# Mutating a minibinder against ethanolamine-phosphate cytidylyltransferase

The target was ethanolamine-phosphate cytidylyltransferase from the Burkholderia cepacia complex.

Target sequence: MRLVGYLSDTFDLFHVGHLNILRYAKEHCDYLVVGVATDELIHKTSGMHPVIPFNERLEIVRSVRSVDSAIADATGDWIDAWGVLQFDCLFDRAANVVSSAEKLGAGIAIPDVEVVHLKPLPTTSSASLRDTLESINRLARDVCFDVDPASLAIRRALQ

Starting binder: MPSDDRRITLDDLIELAEIQFRFLSRRAERADDEDDLEEVARLAASLIQQFDLHVELYREQNR

This is the structural model for those sequences.
């Protein structure tokens, strides 16, 4: 592996927007390491608890084809991850990456860290939860345990 | 507005479905009691709802 990239997110209720940015990041590096925010970090920064616990969010991210390795992000500070990984690329939405690097750089060189600004995600669930209860009661059992997900996805996309 | 290189593809939808299936299968396999199985069913319902929204986004891109 020549070029190591780093990206961190909460990855709560993993969705296609998450998958899209991970594929984009992997297209710009040879080895993609992904930080997954811990439950404590999410609570500290947002005041909320994630729907999916950290250990399961980590397992989900590890199963993504574009992800080469996934680790805990307990601080939300990429400099902590860099100290361990010494990655070459940072995939970041914030323009302030340089100021954090300056703190680290005073005693440690950061060779070849390239900041790649992430494009806006096709996001948000402006999802209506109005149908959620009906789906939970009937559709979930049939889809989750009895139906091949790949076949289901193809059927949905072609409608 | 930024580039739309971030389009949703059919391969994205297929991979998402595979990921969700593996996650739910593992949780169901490790369920110790009926409360665990109810949690799996509730998560499945939430993930199916979310998946339907992703299919709608895919269609919007391709109209």

Every structure and every effect on binding described here was computed, not measured.

## L16F

The first design carried L16F, in the binder's first helix, and was a poorer predicted binder than the start. Leu16 had packed against the target's Phe14, His15 and Val16, whereas the phenylalanine variant could not be placed on the target with confidence. Both side chains are hydrophobic, so the likely problem was shape: a broad, rigid ring may not fit where a branched leucine did.

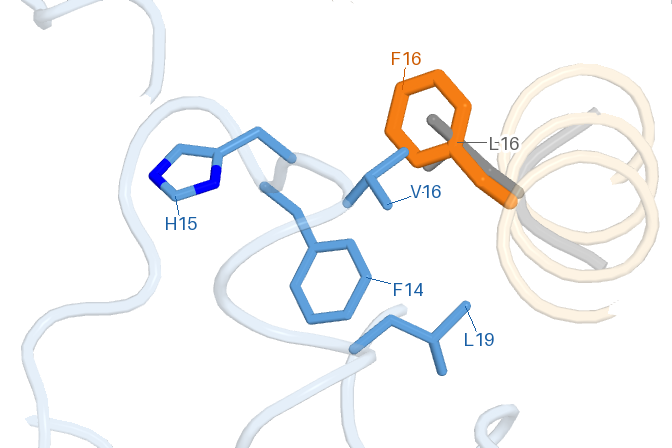
L16F beside target Phe14, His15, Val16 and Leu19, with the old side chain in gray, the new one in orange and the target's residues in blue. In every panel, a dashed line is a polar contact in that particular model; the text follows the consensus of the predictions, so the two can differ.

## F23M

Predicted binding was reduced by F23M, further along the same helix. The Phe23 ring had rested on the target's Ile52, Glu56 and Ile60, and with methionine no reliable binding mode emerged. Methionine is nonpolar but slimmer and more flexible, so it probably made a poor substitute for a flat ring covering two isoleucines.

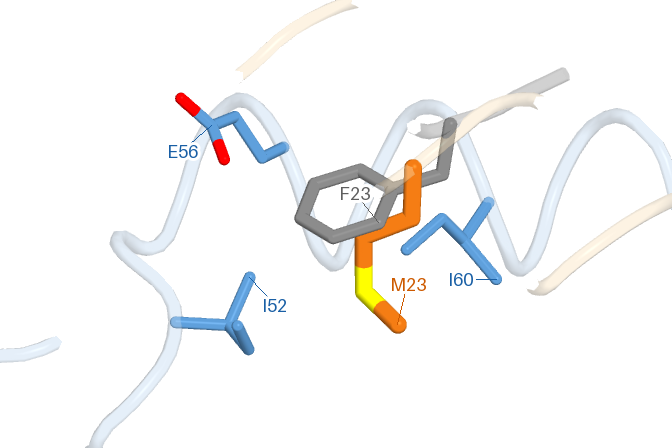
F23M with target Ile52, Glu56 and Ile60.

## V40R

V40R, in the second helix, also ranked worse than the starting design, which was still the running best. Val40 had made no consistent contact with the target, and the arginine variant's placement was uncertain, so the contacts did not explain the result. A long, charged side chain may have disturbed the binder's own packing.

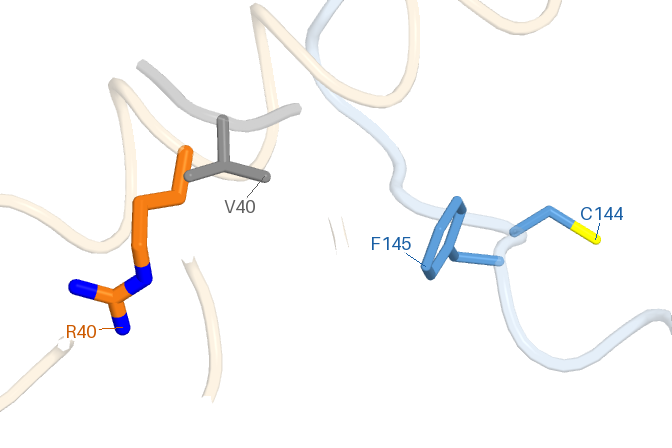
V40R with target Cys144 and Phe145.

## A44P

One helical turn later, A44P was predicted to be deleterious. Ala44 had no lasting target contact to lose, yet the variant gave no trustworthy complex. The backbone was the likely cause. Alanine favors a helix, while proline lacks the amide hydrogen needed for helical hydrogen bonding and could have kinked the second helix.

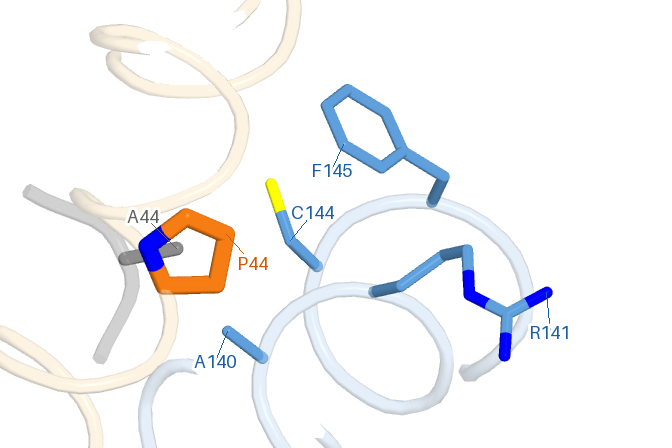
A44P overlaid on the earlier design's pose, with target Ala140, Arg141, Cys144 and Phe145.

## I19Y

Back in the first helix, I19Y gave a predicted loss. Ile19 had made nonpolar contacts with the target's Phe14 and Val64, and the tyrosine variant did not settle into a dependable pose. Tyrosine is considerably larger and ends in a polar hydroxyl, so it may have been a poor match for the space that isoleucine filled.

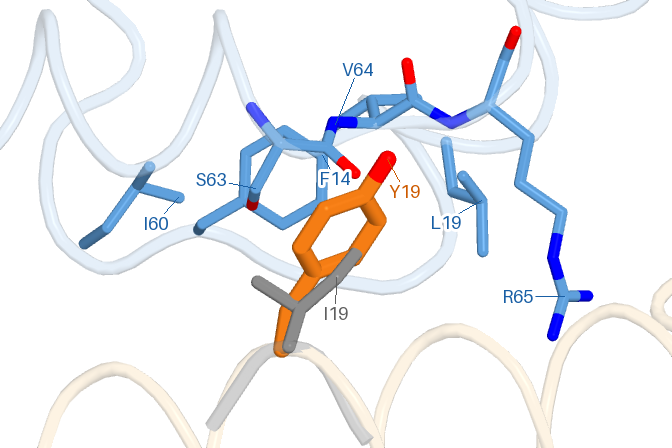
I19Y laid onto the earlier design's pose, with target Phe14, Leu19, Ile60, Ser63, Val64 and Arg65.

## Q20D

The neighboring mutation, Q20D, made a poorer predicted binder. Gln20 had only grazed the target's Phe14, and the aspartate variant could not be positioned reliably. Losing so light a contact hardly accounted for that. Aspartate may have been costly because it brought a negative charge near a hydrophobic surface, or because it supports helices less well than glutamine.

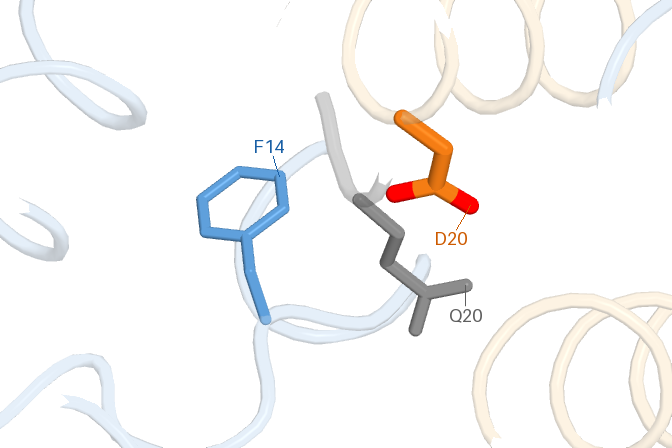
Q20D beside target Phe14.

## L43V

With L43V in the second helix, predicted binding was reduced. Leu43 had packed on the target's Ile52, which the binder's Phe23 also touched, and the modelled complex became uncertain with valine. Valine is one carbon shorter and branches right next to the backbone, so it may have lacked the reach to meet the target and been less comfortable in the helix.

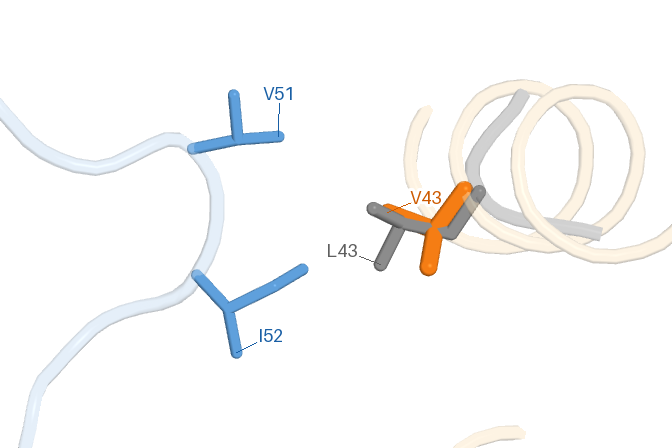
L43V superimposed on the earlier design's pose, with target Val51 and Ile52.

## R22H

R22H, in the first helix, ranked worse than the running best. Arg22 had merely brushed the target's Ser63, and no convincing pose was found for the histidine variant. The contacts offered little explanation. Histidine is shorter, mostly uncharged and a weaker helix former, and any of those differences could have mattered.

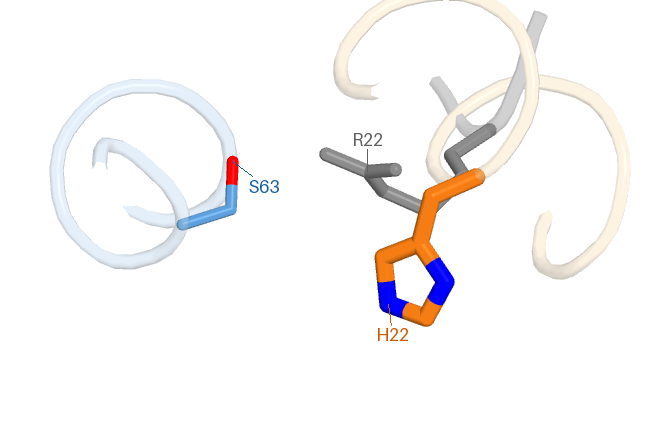
R22H near target Ser63.

## R27M

A predicted loss followed from R27M. Arg27, in the first helix, had both packed against the target's Glu56 and formed a salt bridge with it, while the methionine variant had no well-defined position on the target. Methionine can mimic the nonpolar stem of arginine but not its charged tip, which suggested that the charge pairing was the useful part.

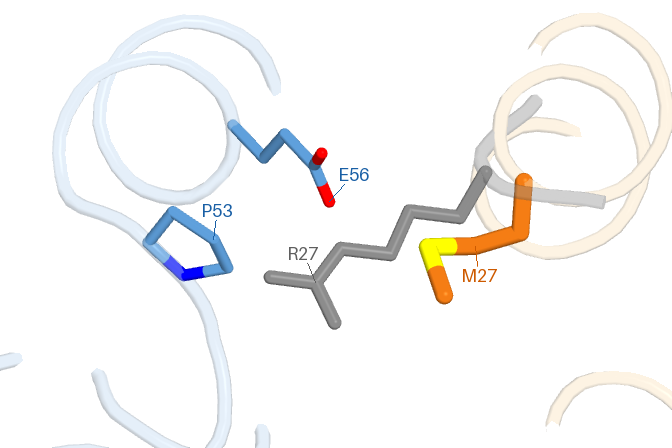
R27M with target Pro53 and Glu56.

## L53I

L53I, in the second helix, was predicted to be neutral. The binder shifted on the target, but neither leucine nor isoleucine held a steady target contact. Exchanging two hydrophobic isomers at such a position apparently mattered little. The mutation was not kept, and the starting design remained the running best.

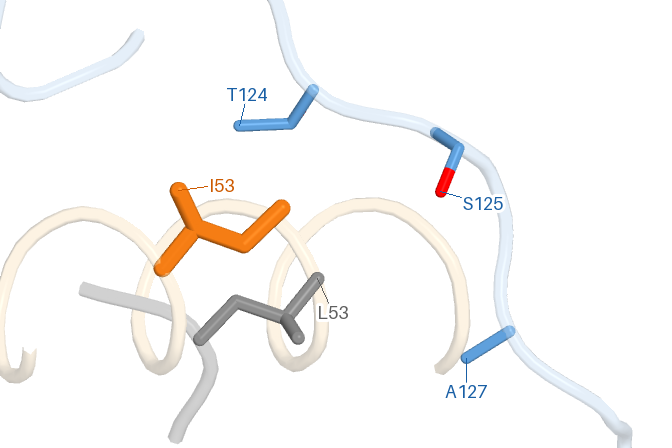
L53I with target Thr124, Ser125 and Ala127.

## D12A

D12A, early in the first helix, gave a better predicted binder and became the running best. Asp12 had formed a salt bridge with the target's Arg23, and Ala12 packed against that arginine instead. The pose shifted, and the binder's Glu15 gave up its salt bridge with target Arg65 to form one with Arg23.

Arg23 therefore still had an acidic partner. The small alanine may have let the helix sit more favorably against it, and alanine is also the better helix former. Removing a salt bridge evidently need not be costly when a neighbor can take it over.

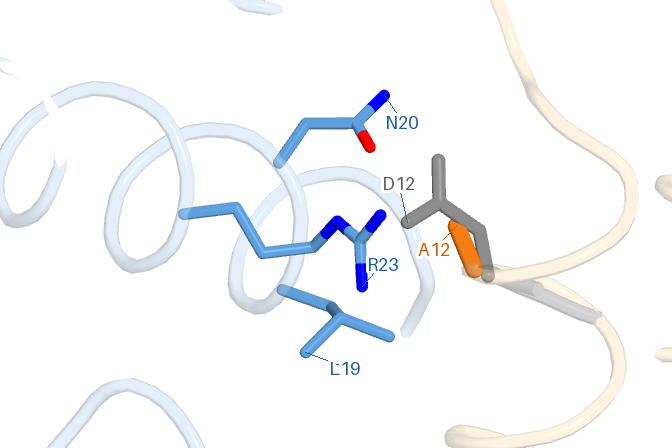
D12A with target Leu19, Asn20 and Arg23, the old binder laid onto the new pose.

## R30A

Adding R30A to the D12A design caused a large predicted loss. Arg30, in the first helix, had paired with the target's Glu59 at the start, but in the running best its salt bridge was with Glu56. The alanine variant yielded no credible pose. Alanine has neither the length nor the charge to reach that glutamate, and together with R27M this suggested that the target's acidic patch needed positive partners.

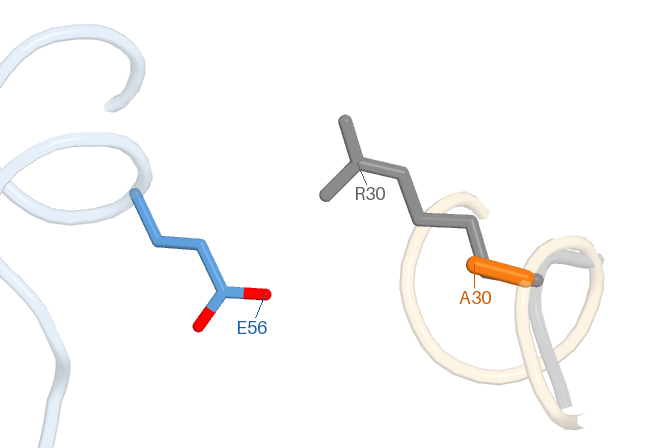
R30A placed on the earlier design's pose, with target Glu56.

## I19V

I19V ranked far worse than the running best. Ile19 was packing on the target's Phe14 in that design, and with valine the binder's placement became unreliable. The mutation removed just one carbon, perhaps enough to leave a gap against the ring. Since the larger tyrosine had also fared poorly, albeit in the starting design, this position seemed to require a close match in size and shape.

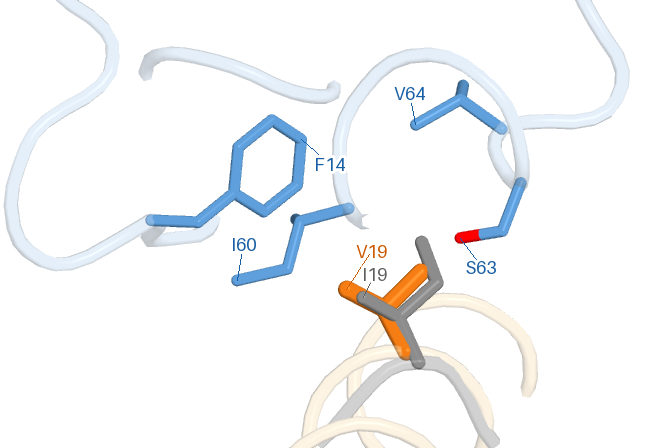
I19V overlaid on the earlier design's pose, with target Phe14, Ile60, Ser63 and Val64.

## T9D

T9D, in the loop before the first helix, was predicted to be strongly deleterious. Thr9 had only lightly touched the target's Arg23, and the aspartate variant could not be confidently modelled in the complex. An acid near an arginine might look attractive, and the contacts did not show why it fared so badly. One possibility was repulsion from the binder's nearby Asp11 and Glu15, the latter already paired with Arg23.

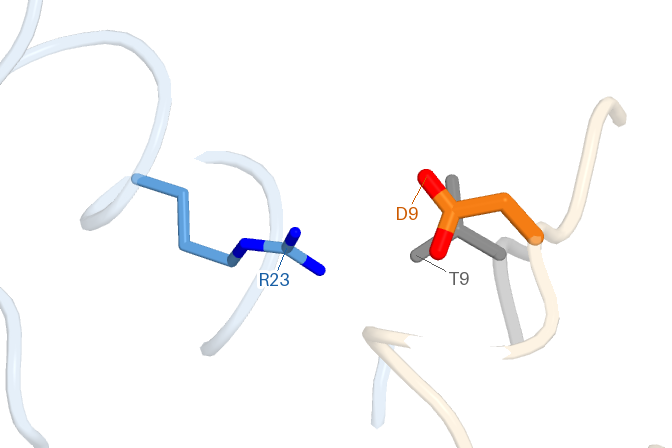
T9D beside target Arg23.

## H54A

Predicted binding was improved by H54A, in the second helix, and it joined D12A in the running best. His54 had hydrogen bonded to the backbone of the target's Val16 and packed on Val16 and Leu133. Ala54 kept only the packing on Val16. The pose shifted again, and the binder's Thr9 gained a hydrogen bond to target Arg23.

The bulky, polar histidine may have held the binder in a less favorable position, so that trimming it was worth more than the lost contacts.

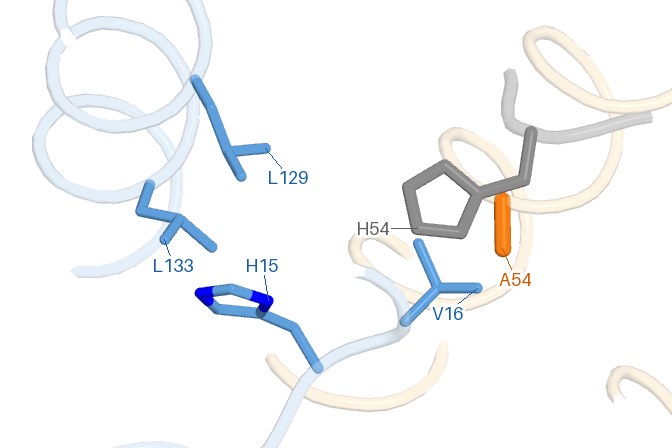
H54A with target His15, Val16, Leu129 and Leu133.

## S46V

S46V, also in the second helix, produced a predicted gain and was carried forward with D12A and H54A. Ser46 had scarcely reached the target's Ile136, whereas Val46 packed against Leu129, Thr132 and Leu133 on a target helix. The binder's Gln50 also picked up a contact with target Val16. A small polar side chain had been facing a largely hydrophobic surface, and valine's two methyl groups probably covered it better.

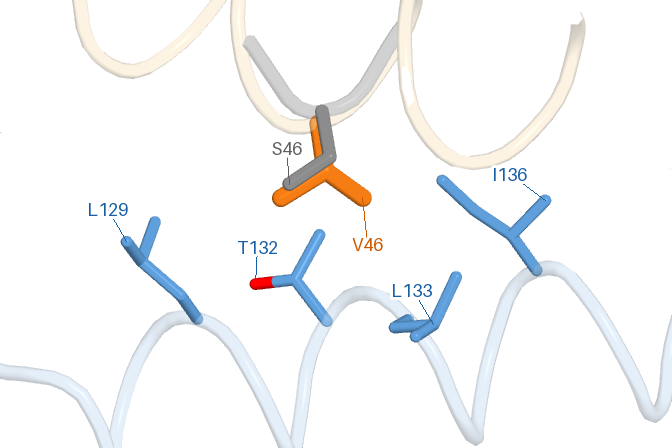
S46V with target Leu129, Thr132, Leu133 and Ile136, the old binder laid onto the new pose.

## F23Y

F23Y was a poorer predicted binder than the running best and was dropped. Phe23 had packed on the target's Ile52 and Ile60. Tyr23 kept both contacts and added packing and a hydrogen bond with Glu56. Elsewhere, the binder's Arg7 gained a backbone hydrogen bond to target Asn20, and its Leu43 gained packing on target Ile52.

Against that, three packing contacts disappeared: binder Arg27 with target Glu56, binder Arg42 with target Asn137, and binder Gln50 with target Val16. The hydroxyl may have competed with Arg27 for room at Glu56 and nudged the rest of the interface. Taken with F23M, the result pointed to a preference for a plain aromatic ring.

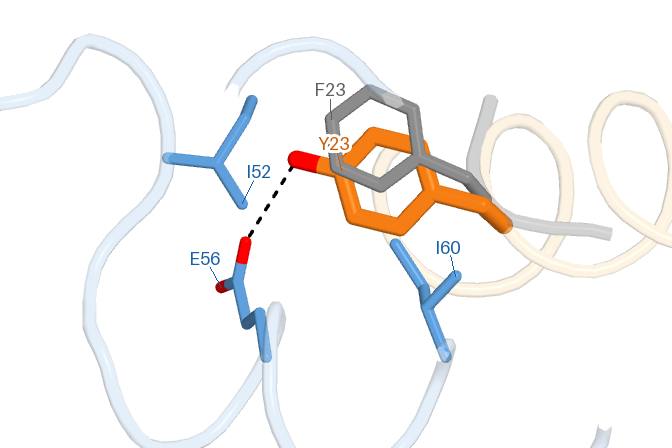
F23Y with target Ile52, Glu56 and Ile60.

## The final design

The best design overall combined D12A, H54A and S46V. It ranked far better than the start, and its interface was predicted with confidence.

Final binder: MPSDDRRITLDALIELAEIQFRFLSRRAERADDEDDLEEVARLAAVLIQQFDLAVELYREQNR

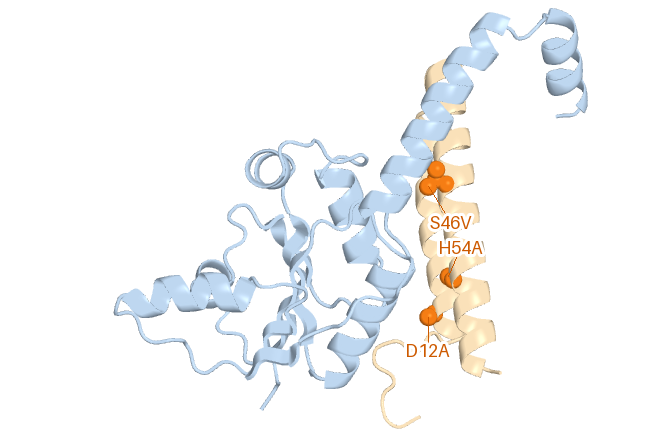
The whole final complex, with the target in pale blue, the binder in pale orange and the side chains that differ from the start as orange spheres.

## What this target wants from a binder

The predictions favored closely fitted hydrophobic side chains along the binder's first helix: Leu16 against target Phe14, His15 and Val16, Ile19 against Phe14, and Phe23 against Ile52 and Ile60. On the second helix they favored Val46 against target Leu129, Thr132 and Leu133, and leucine over valine at position 43, which ended up against Leu133.

Around that packing, the models paired opposite charges. The binder's Arg27 and Arg30 both met target Glu56, and neutral replacements reduced predicted binding. Binder Arg26 paired with target Glu59, Asp11 and Glu15 with Arg23, and Glu18 with Arg65, although those binder positions were never mutated. Small alanines were preferred at positions 12 and 54, facing target Arg23 and Val16, even at the cost of a polar contact.

The predictions argued against resizing Leu16, Ile19 or Phe23, placing aspartate at position 9 or 20, and introducing His22, Arg40 or a helix-breaking Pro44. Most of those variants lacked a reliable pose, so the reasons remained inferences. Overall, the predictions favored a snug nonpolar fit with well-placed charges over simply adding hydrogen bonds or salt bridges.